Researcher: One glutamate, on a strand of the sulfur carrier protein ThiS from Sphingomonadales, is ringed by arginines and aromatic side chains from a 91-residue minibinder.

The ThiS target is: MEKPYMAAGRQAQRRLMVYDGTASIRVNGSHRRVRQGMTVAELALELGLEPTRVAVERNLEIVPRSTLAEVVIQDGDDFEIVTFVGGG

The starting binder is: MPLSKKELKELLEKVKARFSSRLEKLREAREDEENDKEEIKEKAEQLKKRIEAWEEYFKEQAGDDKEKKELVEEVFELLKKIVEKVMKEAQ

In silico complex, binder last:
């Protein structure tokens, strides 16, 4: 049987989440709360979008698709996210 | 990597639809006299800046391709006229 990593992880994770808080952002004109430390790629996934098929503008500047997994969301960020299927 | 013509056209249509929808909502909010006219003007100004950022992006994506540039120009001339109309009516 594997050791109970989940128990120890839950305790540490719970404390980190309490101290990390959340970020208050806007996405496509609507308010949303996200976990501290979330990336733009993770936000797209949480919205049900594919990060490879989105165009993202953050605070009036376009975020290159190749960098979405590296951009960490900050409190007060204002995003415009548009998806395109492109058939492929 | 630049968007293909197909990708650019699809994204342009979605951006046009998205911003046109928001502009229409601002026009509806303006018609409701219970709403703060200064707040509507502020929202229209913010949306105008957002539209300008997307226009710059699409111009970069179009590069020297004349057909792509014409598609971009058509969409953003329309959007900017609507924004200006909304802002004028909010005064």
């Amino acid at each position: 049987m594997e050791k109970p990593y989940m128990a120890a992880g839950r305790q540490a994770q719970r404390r980190l989440m309490v101290y990390d808080g959340t970020a208050s952002i806007r996405v496509n004109g609507s308010h949303r709360r996200v976990r501290q430390g979330m990336t733009v790629a993770e936000l797209a996934l949480e919205l049900g979008l594919e990060p490879t098929r989105v165009a993202v503008e953050r605070n009036l500047e376009i975020v290159p698709r190749s960098t979405l997994a590296e951009v960490v969301i900050q409190d007060g960020d204002d995003f415009e996210i548009v998806t395109f299927v492109g058939g492929g | 990597m630049p968007l293909s013509k197909k990708e650019l056209k699809e994204l342009l249509e979605k951006v046009k639809a998205r911003f046109s929808s928001r502009l229409e909502k601002l026009r509806e909010a303006r018609e409701d006299e219970e709403n703060d006219k200064e707040e509507i003007k502020e929202k229209a100004e913010q949306l105008k800046k957002r539209i300008e950022a997307w226009e710059e992006y699409f111009k970069e994506q179009a590069g020297d391709d004349k057909e792509k540039k014409e598609l971009v120009e058509e969409v953003f001339e329309l959007l900017k006229k609507i924004v200006e109309k909304v802002m004028k009516e909010a005064q």

How do they meet?

Modeller: Every structure and outcome here is computed, and none is measured. That glutamate is target Glu80. Binder helix 1 runs past it and along target Val82 and Phe84, while helix 2 faces target Glu57, Asp78, Leu60 and Ile62. Each variant is made from, and compared with, the best design so far, the incumbent.

Researcher: Would p.Arg18Ile with p.Tyr57Ile be a step backward for this binder?

Modeller: Yes, predicted binding worsens greatly. Binder Arg18 makes a salt bridge with target Glu80 and hydrogen bonds to target Asn28 and the Ile81 backbone, while binder Tyr57 rests on target Ile62. Isoleucine cannot make those polar links, but the variant has no reliable placement, and neither replacement can be blamed alone.

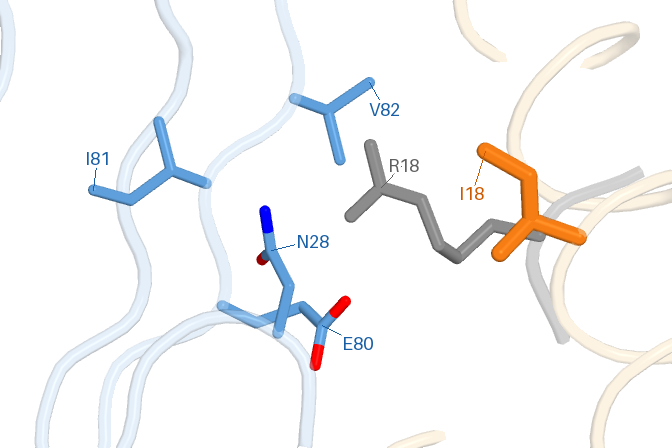
The p.Arg18Ile replacement laid onto the earlier pose, with the old side chain gray, the new one orange, and target Asn28, Glu80, Ile81 and Val82 blue. Each close-up shows one of several predicted models, with close polar atoms joined by dashes; a bond that most other predictions lack is treated as absent in the text.

Researcher: Which better describes the p.Phe19Tyr variant: a stronger binder than the incumbent, or a weaker one?

Modeller: A weaker one, as modelled. The ring still lies against target Glu80 and adds a hydrogen bond to it. Packing shifts elsewhere, with binder Lys14 leaving target Val82, for example. The new bond may not repay the cost of stripping water from the hydroxyl.

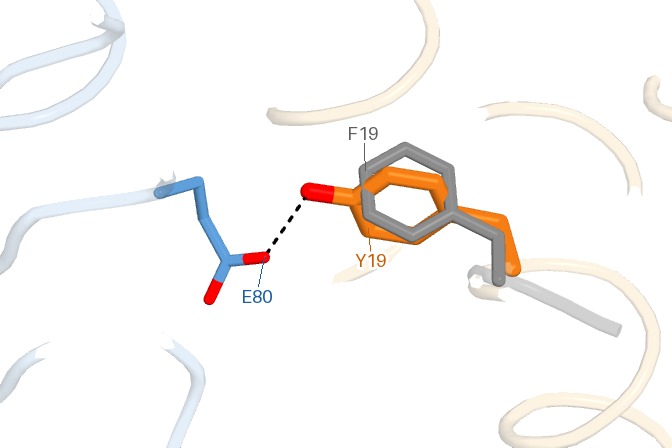
The p.Phe19Tyr replacement beside target Glu80.

Researcher: Is p.Arg50Glu with p.Ala53Ile something I'd regret ordering, binding-wise?

Modeller: Probably; predicted binding gets much worse. Binder Arg50 forms salt bridges with target Glu57 and Asp78, whereas glutamate puts negative charge beside target Glu57 and Glu80. Binder Ile53 keeps alanine's contact with target Leu60 and adds Ile62. Repulsion is a plausible cause, though the replacements are not separated.

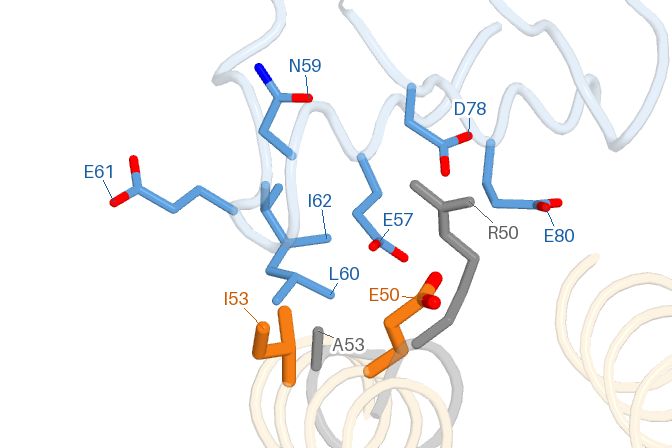
The p.Arg50Glu and p.Ala53Ile replacements with target Glu57, Leu60, Ile62, Asp78 and Glu80.

Researcher: True or false: with p.Lys49Ile, the binder no longer binds as well as the incumbent.

Modeller: True, it is expected to bind less well. Both side chains lean on target Leu60, so the contacts do not explain the loss.

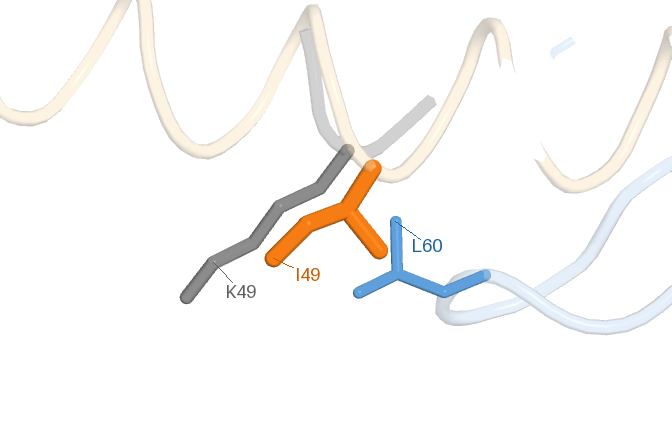
The p.Lys49Ile replacement beside target Leu60.

Researcher: Does p.Lys49His with p.Arg50His undermine what the incumbent already does well?

Modeller: Yes, severely, according to the prediction. The old pair covers target Leu60 and the acidic patch, while the variant finds no dependable binding position. Histidine is shorter and mostly neutral, so it probably complements those acids poorly.

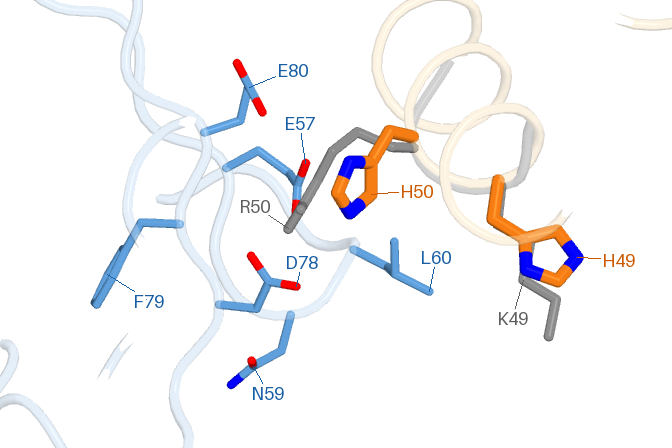
The p.Arg50His and p.Lys49His replacements laid onto the earlier pose, with target Glu57, Leu60, Asp78 and Glu80.

Researcher: Would p.Val15Leu with p.Lys43Glu be a step backward?

Modeller: No, a predicted step forward, and this becomes the incumbent. Binder Leu15 sits against target Val82, as valine does, and position 43 has no stable target contact in either model. Binder Trp54 gains target Val56, while binder Leu11 loses target Ala55. The longer leucine may fill the hydrophobic interface better, but the credit belongs to the pair.

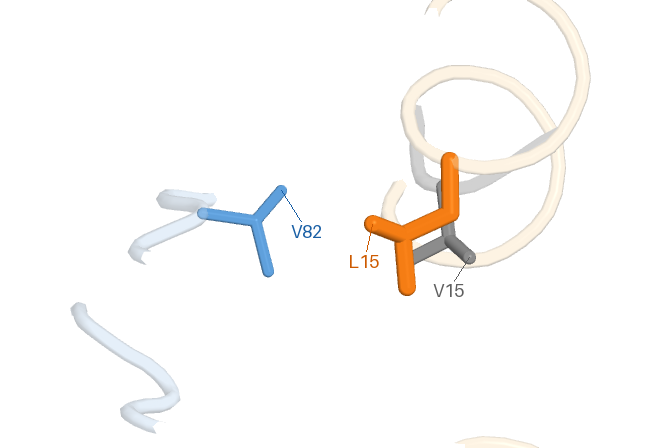
The p.Val15Leu replacement beside target Val82.

Researcher: Is the p.Phe19Gln variant a stronger binder than the new incumbent, or a weaker one?

Modeller: A much weaker one, by prediction. Glutamine trades the ring's packing against target Glu80 for a hydrogen bond. Tyrosine also makes such a bond and loses ground, which suggests that a nonpolar ring serves this position better than a polar partner.

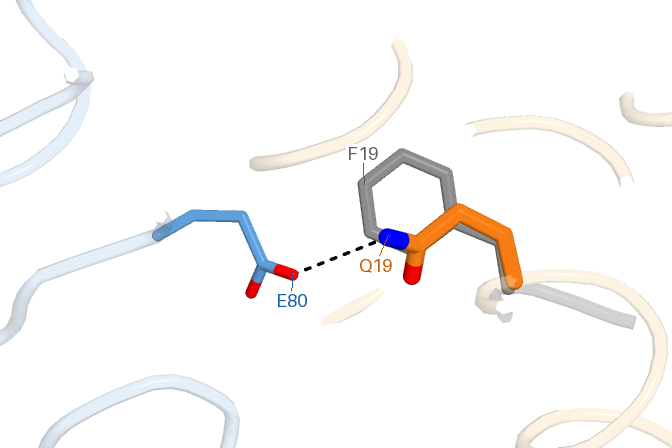
The p.Phe19Gln replacement beside target Glu80.

Researcher: Would I regret ordering p.Lys14Leu?

Modeller: Probably; computed binding gets worse. Leucine preserves the contact with target Val82 but loses the hydrogen bond to the target Thr83 backbone. Lysine seems useful for both its hydrocarbon stem and its polar tip.

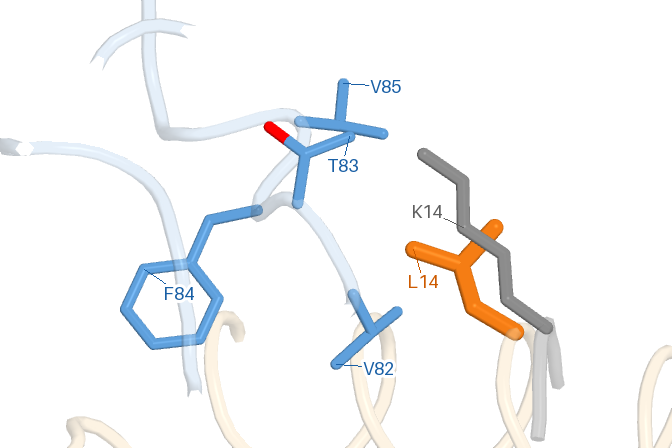
The p.Lys14Leu replacement with target Val82, Thr83, Phe84 and Val85.

Researcher: True or false: with p.Gln46Asn and p.Arg50Val, the binder no longer matches the incumbent.

Modeller: True, it is predicted to bind far less well. Binder Gln46 only grazes target Leu60, but binder Arg50 pairs with target Glu57, Asp78 and Glu80 in this incumbent. The variant's placement is uncertain. Valine's lack of charge and reach is the likelier cause, though it is not isolated.

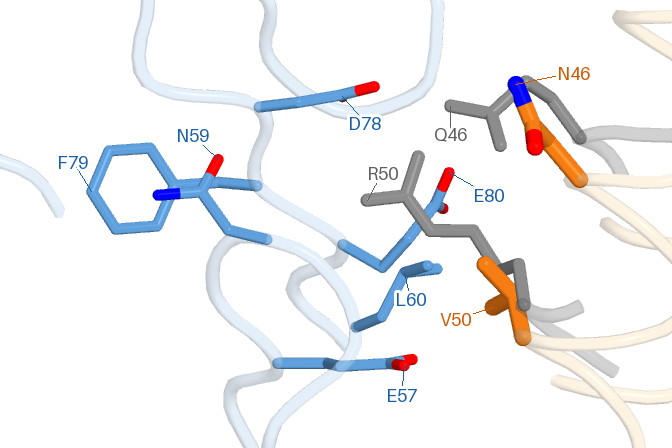
The p.Arg50Val and p.Gln46Asn replacements with target Glu57, Leu60, Asp78 and Glu80.

Researcher: Does p.Leu15Phe with p.Gln46Ala undermine the incumbent?

Modeller: Yes, modelled binding falls sharply. Although larger than leucine, binder Phe15 hardly meets target Val82, and binder Lys14 loses that contact too. Binder Ala46 gives up the faint touch on target Leu60. The rigid ring may fit poorly, but either replacement could contribute.

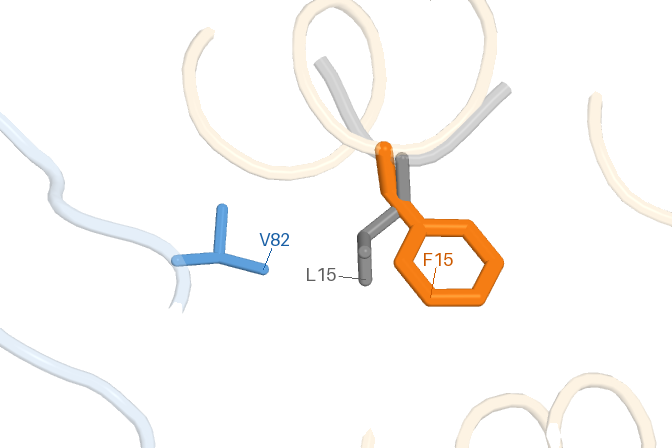
The p.Leu15Phe replacement beside target Val82.

Researcher: Would p.Arg22Thr be a step backward?

Modeller: Yes, predicted binding worsens. Binder Arg22 forms a salt bridge with target Glu80, while threonine keeps no lasting target contact, presumably because it is short and uncharged.

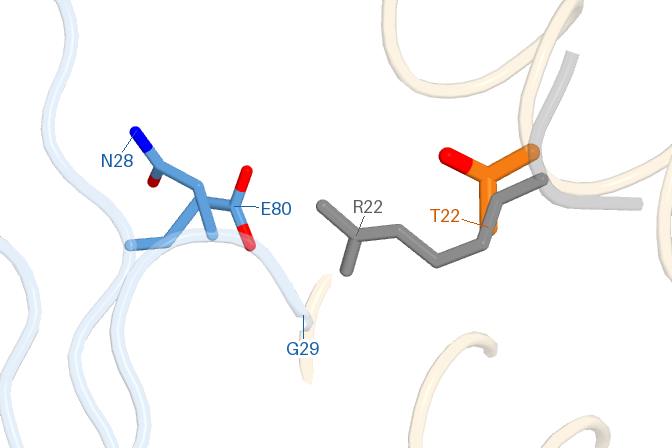
The p.Arg22Thr replacement with target Asn28, Gly29 and Glu80.

Researcher: Which describes p.Arg22Leu: stronger than the incumbent, or weaker?

Modeller: Far weaker, as computed. The same salt bridge disappears, and leucine makes no steady contact in its place. Binder Arg18 also rearranges around target Asn28 and loses its bond to the target Ile81 backbone. That disturbance may explain why leucine costs more than threonine.

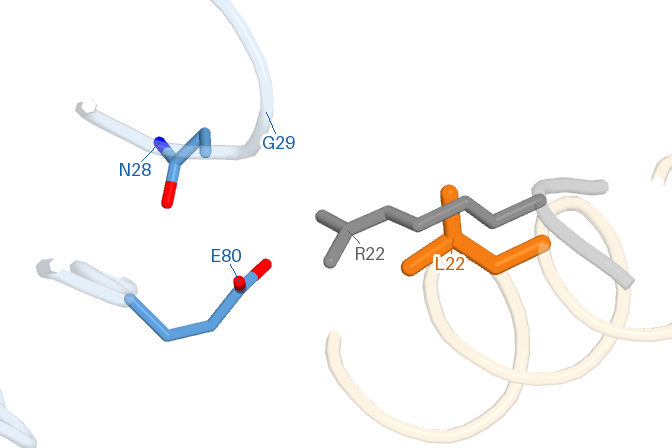
The p.Arg22Leu replacement with target Asn28, Gly29 and Glu80.

Researcher: Is p.Arg50Asn something I'd regret ordering?

Modeller: Probably; expected binding gets much worse, and no trustworthy pose emerges. Here binder Arg50 is replaced alone, so this position accounts for the loss. A short, neutral amide apparently cannot stand in for a long cation spanning target Glu57, Asp78 and Glu80.

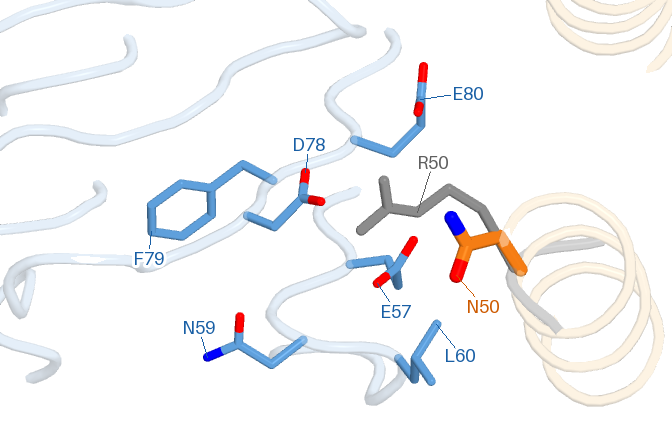
The p.Arg50Asn replacement laid onto the earlier pose, with target Glu57, Asp78 and Glu80.

Researcher: True or false: with p.Gln46Tyr, the binder no longer binds as well as the incumbent.

Modeller: False; it is predicted to bind better and becomes the incumbent. Where glutamine merely brushes target Leu60, tyrosine lies against both target Leu60 and Asp78. Its broad ring probably adds useful packing, enough to outweigh binder Arg50 now lying near the like charge of target Arg26.

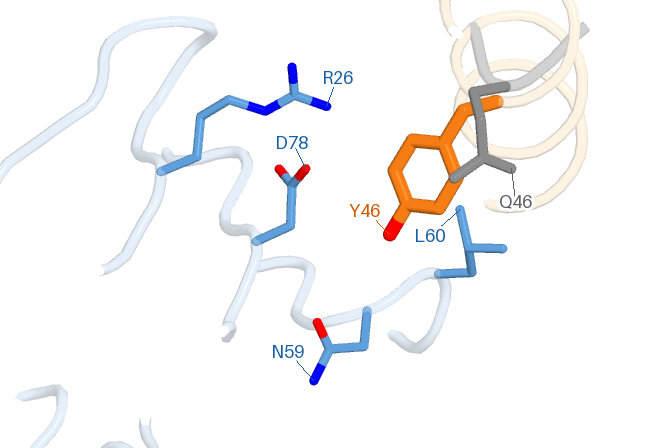
The p.Gln46Tyr replacement with target Arg26, Asn59, Leu60 and Asp78.

Researcher: Does p.Lys14Ser with p.Arg22Gln undermine what this incumbent does well?

Modeller: Yes, the predicted loss is large. Binder Ser14 keeps the bond to the target Thr83 backbone, but both it and binder Leu15 lose target Val82. Binder Gln22 exchanges the salt bridge with target Glu80 for a hydrogen bond and releases the target Asn28 backbone. Hydrogen bonds alone seem unable to replace the lost packing and charge.

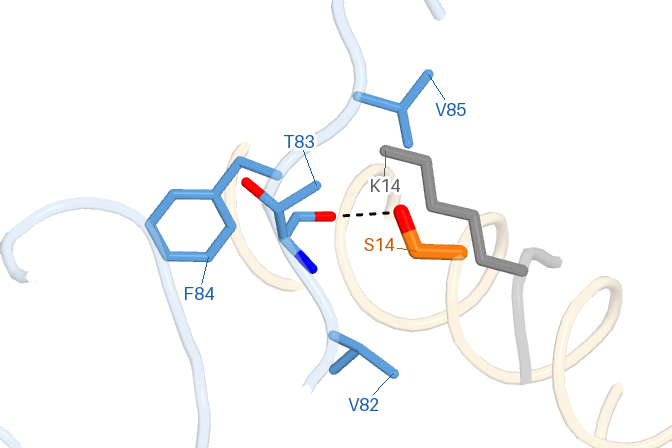
The p.Lys14Ser replacement with target Val82, Thr83, Phe84 and Val85.

Researcher: Would p.Glu10Gln with p.Ala53Val be a step backward?

Modeller: No, more like standing still in predicted binding, so the incumbent stays. Binder Gln10, like glutamate, rests on target Phe84 and bonds to the target Val85 backbone, so those contacts appear not to need a charge. Binder Val53 meets target Leu60 and Ile62 more fully than alanine does, with no net benefit for the pair.

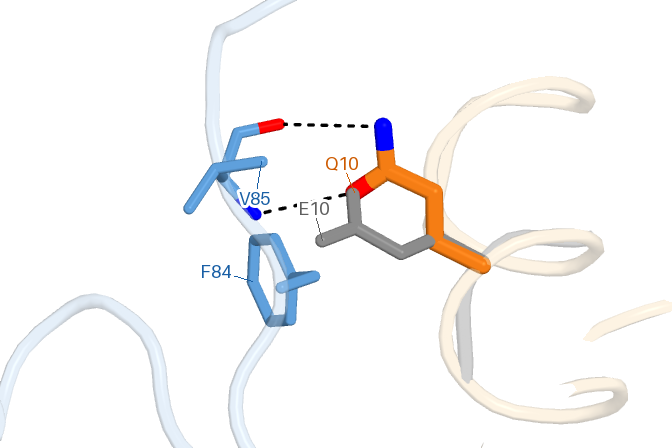
The p.Glu10Gln replacement with target Phe84 and Val85, the old binder laid onto the new pose.

Researcher: Which design is best overall?

Modeller: The one carrying p.Val15Leu, p.Lys43Glu and p.Gln46Tyr. It is predicted to bind better than the start, with a confidently modelled interface in which binder Glu43 now forms a salt bridge with target Arg26.

Its sequence is: MPLSKKELKELLEKLKARFSSRLEKLREAREDEENDKEEIKEEAEYLKKRIEAWEEYFKEQAGDDKEKKELVEEVFELLKKIVEKVMKEAQ

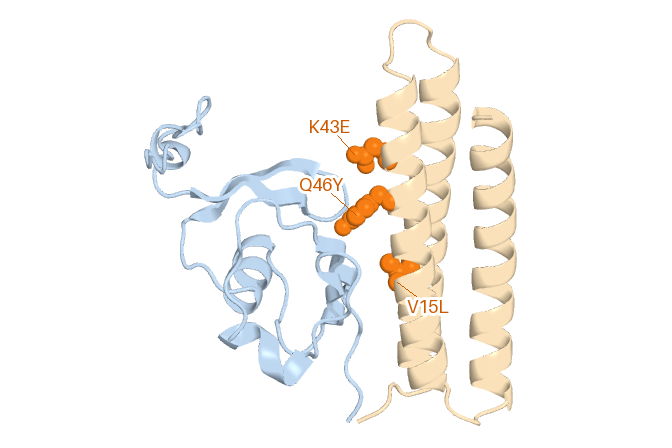
The whole final complex, with the target pale blue, the binder pale orange and the side chains that differ from the start as orange spheres.

Researcher: What does this target want from a binder?

Modeller: The predictions favor long, positive side chains facing target Glu57, Asp78 and Glu80. Single replacements support binder Arg50 and Arg22, while the case for binder Arg18 rests on its contacts and a paired change.

Around those charges, they favor well-fitted packing: binder Phe19 against target Glu80, binder Tyr46 over target Leu60 and Asp78, and binder Leu15, introduced together with Glu43, against target Val82. Lysine is preferred at binder position 14, where it both packs and bonds to the target backbone, and over isoleucine at position 49. Binder Trp54 spans the target's strands, and binder Leu3 and Leu11 cover target Phe84, though no variant tests them.

The predictions argue against shortening or neutralizing the arginines, putting an acid opposite the acidic patch, and giving binder position 19 a polar group. Extra bulk needs care too, since a larger side chain or an added contact does not always improve modelled binding.